A phenylalanine on a helix is the landmark of this site on the plasmid maintenance system killer protein. Around it lie the start of the target chain, a mix of polar and hydrophobic helix residues, and a short strand running into a loop. The binder is a 117-residue nanobody.

The target sequence is MQMRAFAKLNAIDAAIHLKDLHLPPSNRFEALKGERKEQYSIRINDRWRICFEWRNGNAEEVEIVDYH

The starting nanobody is QVQLQESGGGLVQAGGSLRLSCAASGSTFTFDVMGWYRQAPGKQRELVAVISSRDTDYADSVKGRFTISRDNAKNTVYLQMDSLRPEDTAVYYCNAIRLSGRIRNYWGQGTQVTVSS

Here is the predicted structure of the unmutated complex.
């Protein structure tokens, strides 16, 4: 999990546009709802996701979340 | 301004050992995740080892031979490389990430490791 998580954090940092995170499709990129409204997520694996805000071209308030 | 500086690279014979260091300067905070990448000529850069506050993880190709550690007081991460093989020859890059606020991602300039047979 640590290796994949680290690689995904670097991918989020490298993204120029939010839409870049739709690829690869295994990211399962989504805009979140409810209490995480205005946040987005990408998948690490079946259980864990990285949640973050996107402001002024940058990821902010990045966290790893148990999504099961 | 935060800068990462690698050291400890060099030429070593197969079966030998090297210890890489990566010191961060200009930072008043600790990083959430630190790691080492390597890139051999003509190959894609690959993640070798990663350390967070509680856990380490390694690429399969280096498990049992490489050990990552950190010293938060010195803002430094280390990579102990034992039982070196010619295929470990690469430029090794230090990488550090801070998650608080805007994600902050820093890279060192790299240090050459050459393993002769």
């Amino acid at each position: 999990m640590q290796m994949r998580a680290f690689a995904k954090l670097n991918a989020i940092d490298a993204a120029i546009h939010l839409k870049d995170l739709h690829l690869p499709p295994s990211n399962r990129f989504e805009a979140l709802k409810g209490e995480r409204k205005e946040q987005y997520s990408i998948r690490i694996n079946d259980r864990w996701r990285i949640c973050f805000e996107w402001r002024n071209g940058n990821a902010e308030e990045v966290e790893i979340v148990d999504y099961h | 301004q935060v800068q990462l500086q690698e050291s400890g690279g060099g030429l070593v014979q197969a079966g030998g050992s090297l210890r890489l260091s990566c010191a961060a300067s200009g930072s008043t905070f600790t990083f959430d995740v630190m790691g080492w990448y390597r890139q051999a000529p003509g190959k894609q850069r690959e993640l070798v080892a990663v350390i967070s506050s509680r856990d380490t993880d390694y690429a399969d190709s280096v498990k049992g031979r490489f050990t990552i550690s950190r010293d938060n007081a010195k803002n430094t991460v280390y990579l102990q490389m034992d039982s070196l093989r010619p295929e470990d020859t690469a430029v090794y890059y230090c990488n550090a990430i801070r998650l608080s606020g805007r994600i902050r991602n820093y890279w060192g300039q790299g240090t050459q490791v050459t393993v002769s047979s």

Numbering runs sequentially along each chain and follows no antibody scheme. Nothing here has been measured: the structures and all changes in binding are computed.

At the outset, the target's Phe6 rests against the binder's Val33, Tyr37, Leu47, Val50, Asn95 and Ile97. The binder's CDR2 loop meets the beginning of the target, while CDR3 lies along the helix and strand. Every mutation is made in the binder, and each trial starts from the best design so far, the incumbent.

Trial 1 changes aspartate 55 to lysine in CDR2, and isoleucine 97 to threonine and glycine 101 to phenylalanine in CDR3. Asp55 touches the target's Gln2, Ile97 touches Phe6, and Gly101 forms a backbone hydrogen bond with Glu61. The set is predicted to destabilize the complex, and no reliable binding arrangement emerges. Lost hydrophobic contact or a stiffer loop could be responsible, but the mutations cannot be separated.

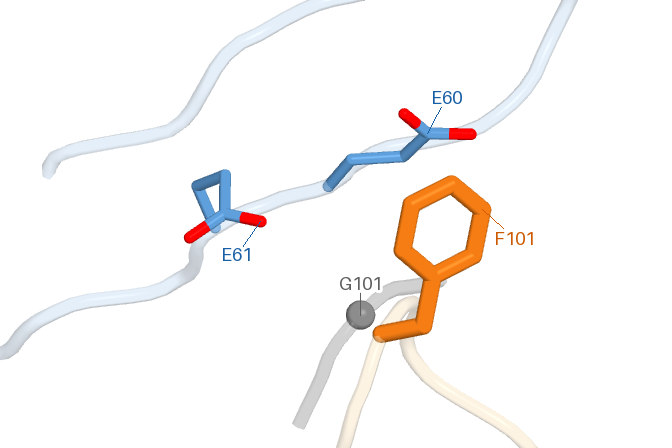
Glycine 101 to phenylalanine near the target's Glu60 and Glu61, with the old side chain gray, the new one orange and target residues blue. Dashes in these pictures mark polar contacts in a single prediction; some don't hold up in repeat predictions, and the text doesn't count them.

Trial 2 changes serine 52 to threonine, aspartate 57 to leucine and tyrosine 58 to glutamine, all in CDR2. Ser52 hydrogen-bonds to the target's Gln2, Asp57 lies against Gln2 and Met3 and bonds to the latter's backbone, and Tyr58 grazes Met3. Predicted affinity falls, and the binder's placement becomes uncertain. Leucine's side chain cannot make aspartate's hydrogen bond, though either companion mutation may also contribute.

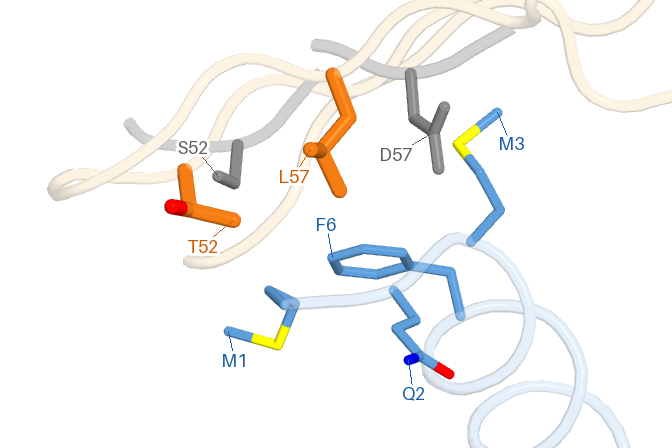
Aspartate 57 to leucine and serine 52 to threonine beside the target's Met1, Gln2, Met3 and Phe6.

Trial 3 changes leucine 99 to asparagine, at a CDR3 position resting on the target's Leu9 and Val62. The calculation disfavors it and cannot settle on a docked structure. Asparagine is similar in size but polar, so it probably suits these hydrophobic neighbors poorly.

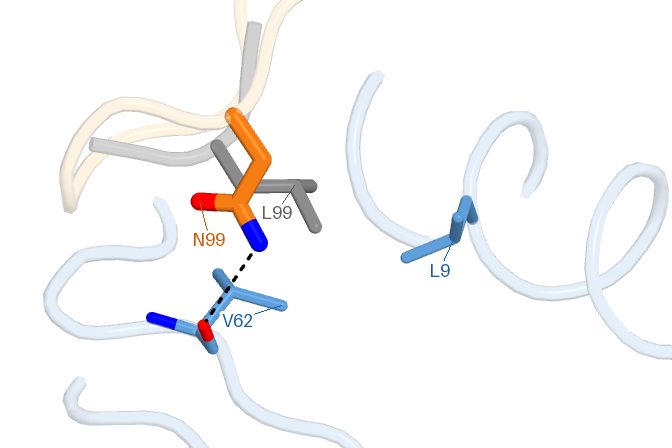
Leucine 99 to asparagine with the target's Leu9 and Val62.

Trial 4 changes threonine 30 to serine, aspartate 57 to serine and asparagine 105 to alanine. Thr30, in CDR1, has no lasting target contact. Asp57 meets the target's Gln2 and Met3, while Asn105, in CDR3, hydrogen-bonds to Asn10 and Asp13. This design comes out ahead in the prediction and becomes the incumbent.

Ser57 keeps both neighbors without the bond to Met3, and Ala105 sits against Asp13, bonding through its own backbone. Elsewhere, the binder's Arg102 gains a hydrogen bond to the target's Asn58, Ile103 reaches Leu9, and Asp55 stops nestling against Gln2. Smaller side chains may let the loops settle more comfortably, but no single mutation can claim the gain.

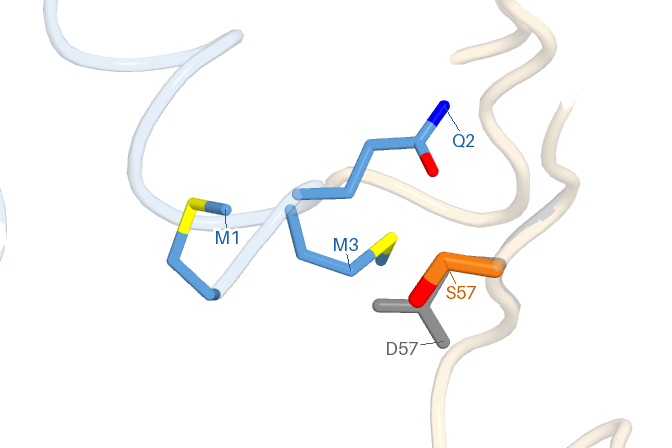
Aspartate 57 to serine beside the target's Met1, Gln2 and Met3.

Trial 5 changes glycine 35 to histidine, at a CDR1 position just within reach of the target's Phe6. The modelled interface deteriorates sharply, leaving no dependable geometry. Glycine's lack of a side chain probably leaves room for the phenyl ring, room that histidine would occupy.

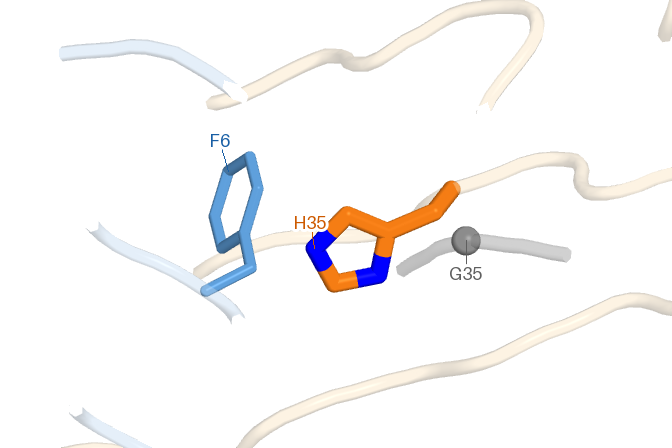
Glycine 35 to histidine next to the target's Phe6.

Trial 6 changes aspartate 55 to arginine, threonine 56 to phenylalanine and isoleucine 97 to tryptophan. Asp55 bonds through its backbone to the target's Gln2, Thr56 has no consistent partner, and Ile97 now touches Phe6, Leu9 and Asn10. The variant lands far behind in the prediction, with no trustworthy placement. Tryptophan may crowd the helix, although all three side chains grow and any could be at fault.

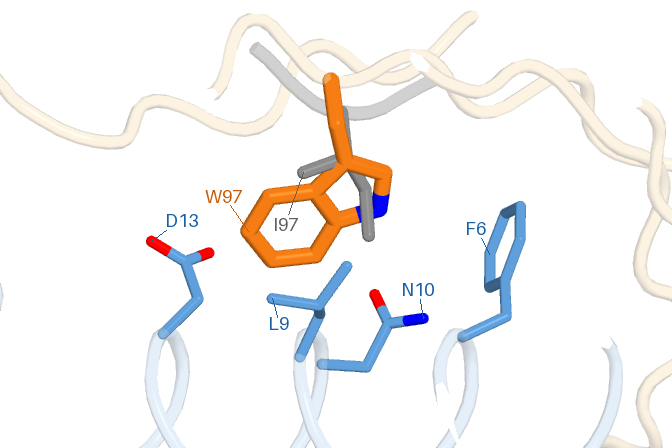
Isoleucine 97 to tryptophan near the target's Phe6, Leu9, Asn10 and Asp13.

Trial 7 changes isoleucine 103 to arginine in CDR3. Ile103 contacts the target's Leu9, Ala59 and Val62 and pairs backbone to backbone with that alanine. Predicted affinity falls, and the docking is unresolved. A long, charged side chain seems ill suited to this hydrophobic patch, even with the target's acidic Asp13 nearby.

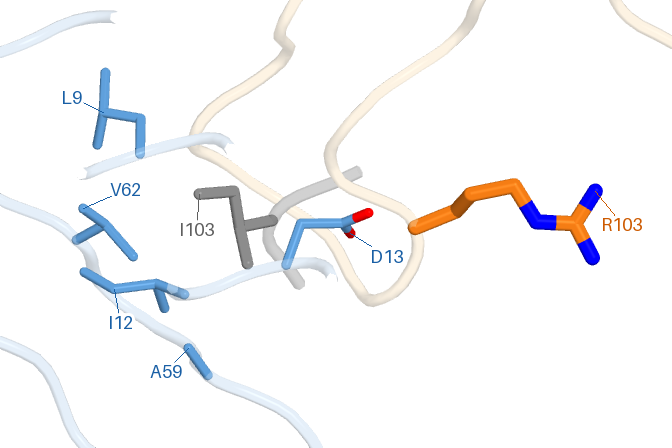
Isoleucine 103 to arginine, overlaid on the incumbent's pose, with the target's Leu9, Ile12, Asp13, Ala59 and Val62.

Trial 8 changes serine 57 to alanine, alanine 59 to glycine and asparagine 95 to glutamate. Ser57 touches the target's Gln2 and Met3, the binder's Ala59 brushes Met3, and Asn95 lies against Phe6 while hydrogen-bonding to Asn10. The calculation strongly disfavors the combination and finds no convincing complex. Burying a charge beside Phe6 is a plausible cause, though it is not tested alone.

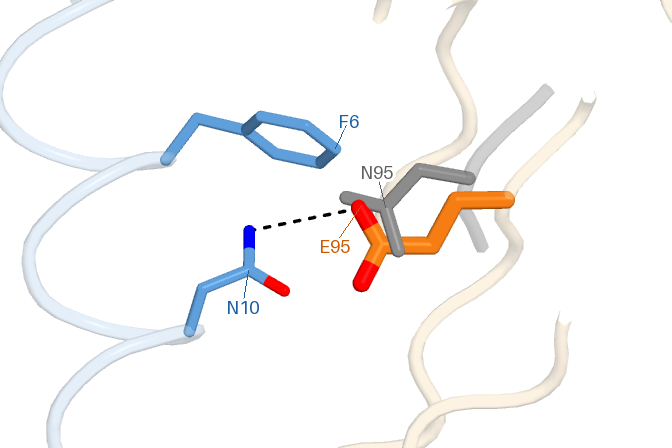
Asparagine 95 to glutamate with the target's Phe6 and Asn10.

Trial 9 changes alanine 105 to histidine, where the binder sits against the target's Asp13 and bonds to it through the backbone. This is predicted to destabilize the complex greatly, and the binding mode is left in doubt. The loop probably runs too close to the helix to admit the ring.

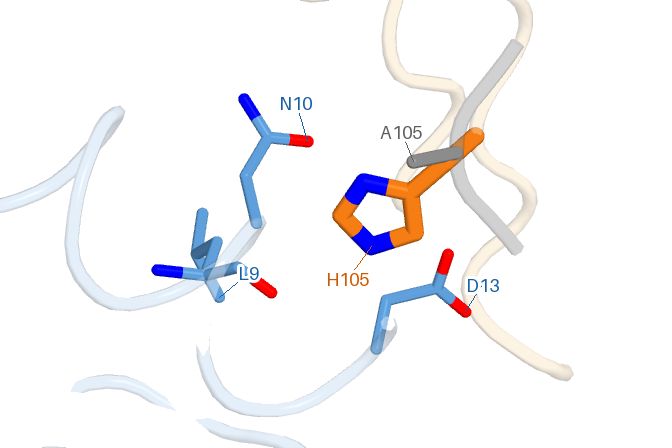
Alanine 105 to histidine near the target's Leu9, Asn10 and Asp13.

Trial 10 changes arginine 104 to leucine, at a CDR3 position that only skims the target's Asp13. Predicted affinity is essentially unchanged, so the incumbent stays. Leu104 finds no regular partner, but its neighbors shift. The binder's Ile103 trades the target's Ala59 for Ile12 and Asp13, Gly101 gains a backbone bond to Val62, and Leu99 loses touch with that valine. These gains and losses may roughly cancel.

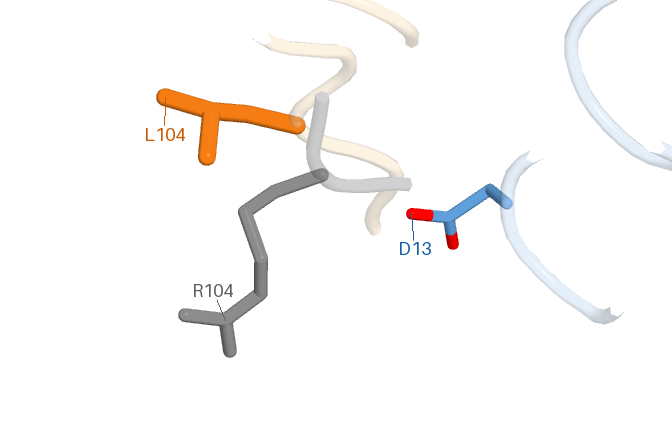
Arginine 104 to leucine beside the target's Asp13.

Trial 11 changes alanine 59 to tryptophan in the binder's CDR2, at the fringe of the target's Met3. The modelled interface deteriorates. Tryptophan does make fuller contact with Met3, so the contacts do not explain the loss; touching more of the target is no guarantee of improvement.

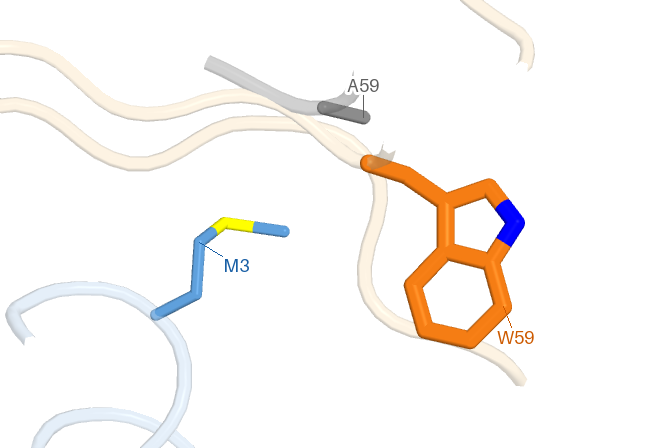
The binder's alanine 59 to tryptophan beside the target's Met3.

Trial 12 changes arginine 102 to lysine, isoleucine 103 to leucine and alanine 105 to proline. Arg102 hydrogen-bonds to the target's Asn58, Ile103 touches Leu9, Ala59 and Val62, and Ala105 bonds to Asp13. Together they come out behind in the prediction. Leu103 exchanges Leu9 for Ile12 and Asp13. Lys102 and Pro105 stay against their partners but lose the hydrogen bonds, which may account for the decline. Proline has no backbone NH to donate.

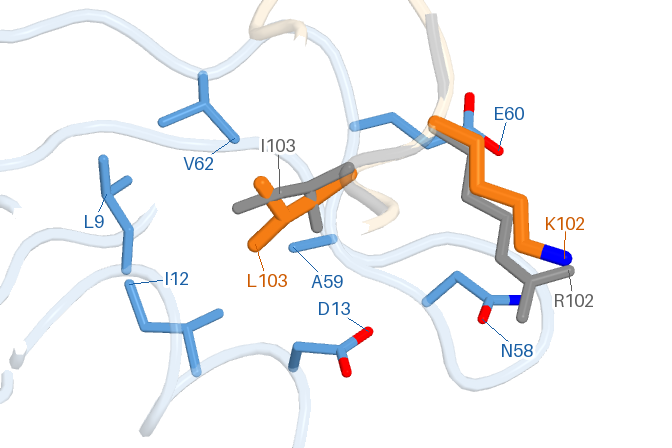
Isoleucine 103 to leucine and arginine 102 to lysine with the target's Leu9, Ile12, Asp13, Asn58, Ala59, Glu60 and Val62.

Trial 13 changes serine 52 to aspartate, at a CDR2 position now only glancing off the target's Gln2. The calculation favors it, making this the new incumbent. Asp52 rests against the target's Met1 and hydrogen-bonds to its backbone, and the binder's Ser57 gains a bond to that backbone too. The carboxylate probably helps secure the start of the target chain, and may be attracted to its positive amino terminus if that end is free.

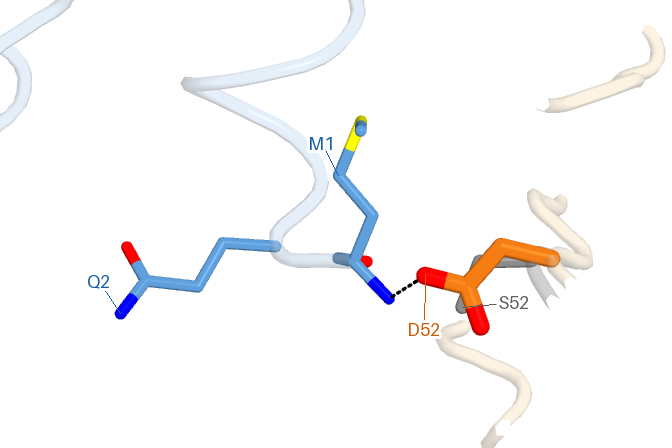
Serine 52 to aspartate beside the target's Met1 and Gln2.

Trial 14 changes tyrosine 58 to tryptophan, asparagine 95 to threonine and leucine 99 to proline. Tyr58 grazes the target's Met3, Asn95 meets Phe6 and Asn10, and Leu99 covers Leu9 and Val62. Predicted affinity falls steeply. Trp58 remains peripheral, Thr95 keeps Phe6 but loses the bond to Asn10, and Pro99 leaves its hydrophobic partners for Met1. The binder's Ile103 also separates from the target's Ala59, suggesting that CDR3 has been distorted, though the blame cannot be divided.

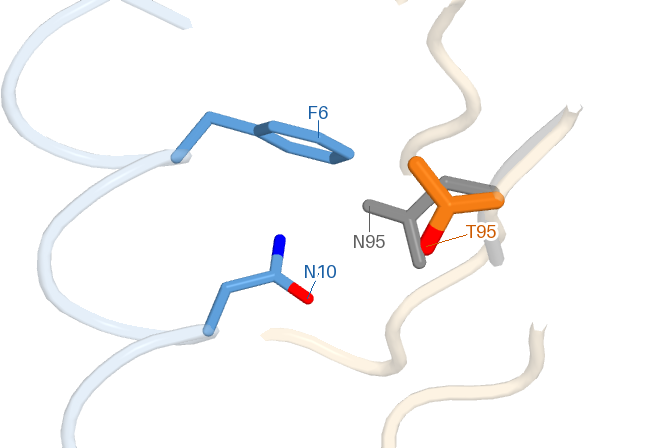
Asparagine 95 to threonine with the target's Phe6 and Asn10.

Trial 15 changes isoleucine 103 to leucine alone, where the old side chain touches the target's Leu9, Ala59 and Val62. The modelled interface improves, and this design takes over as incumbent. Leu103 gives up Leu9, reaches Ile12 and Asp13, and keeps Val62, Ala59 and the backbone pairing. Branching one carbon farther out apparently fits the space between helix and strand better. The loss in trial 12 therefore probably came from the accompanying mutations.

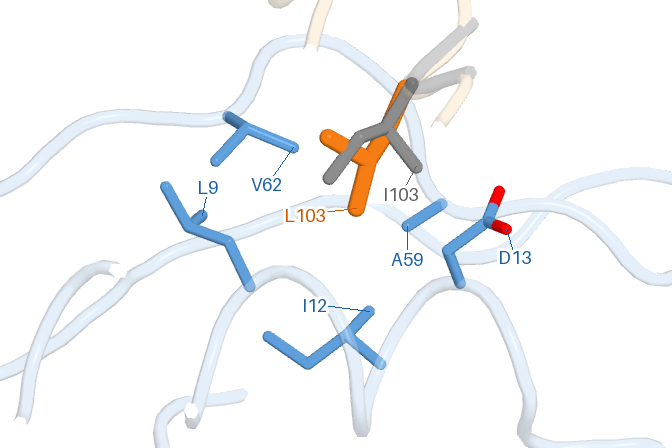
Isoleucine 103 to leucine among the target's Leu9, Ile12, Asp13, Ala59 and Val62.

Trial 16 changes leucine 103 to tyrosine, replacing the side chain that touches the target's Ile12, Asp13, Ala59 and Val62. The calculation heavily disfavors it. Tyrosine gains a hydrogen bond to the backbone of the target's Leu9 but loses Ile12 and the backbone pairing with Ala59. The binder's Gly101 also loses its bond to the target's Glu61, and Arg102 leaves Asn58. The bulky ring seems to pry CDR3 from the strand.

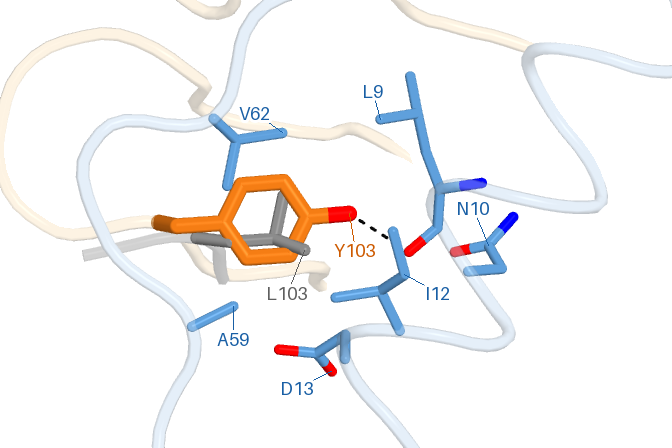
Leucine 103 to tyrosine among the target's Leu9, Asn10, Ile12, Asp13, Ala59 and Val62.

The best design is that of trial 15, carrying Ser30, Asp52, Ser57, Leu103 and Ala105. It comes out far ahead of the start in the prediction, with a confidently modelled interface.

Its sequence is QVQLQESGGGLVQAGGSLRLSCAASGSTFSFDVMGWYRQAPGKQRELVAVIDSRDTSYADSVKGRFTISRDNAKNTVYLQMDSLRPEDTAVYYCNAIRLSGRLRAYWGQGTQVTVSS

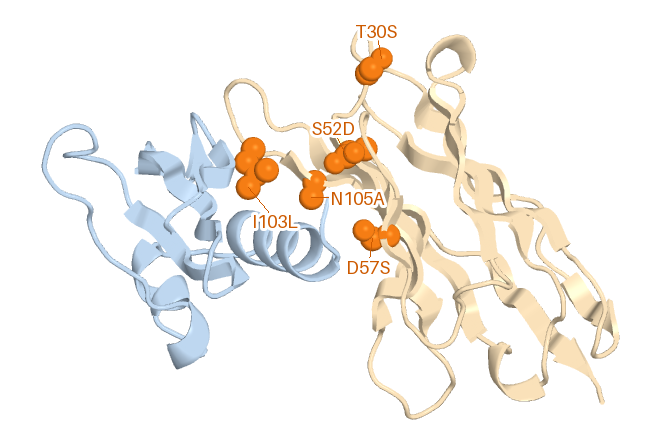
The final complex, with the target pale blue, the binder pale orange and side chains that differ from the start as orange spheres.

The predictions favor a binder that surrounds the target's Phe6 with Val33, Tyr37, Leu47, Val50 and Ile97, leaves space at Gly35, and hydrogen-bonds to the target's Asn10 through Tyr37 and Asn95. In CDR2, they favor aspartate at 52 and a small, polar serine at 57 to hold the backbone of the target's Met1.

In CDR3, they favor aliphatic side chains: leucine at 99 against the target's Leu9 and Val62, and leucine at 103 against its Ile12, Ala59 and Val62. Binder positions 101 and 103 should keep their backbone bonds to the target's Glu61 and Ala59, and 105 should stay small, with its backbone free to bond to Asp13. The calculation argues against rings at binder positions 35, 103 and 105, tryptophan at 59, and polar or charged replacements at 99 and 103.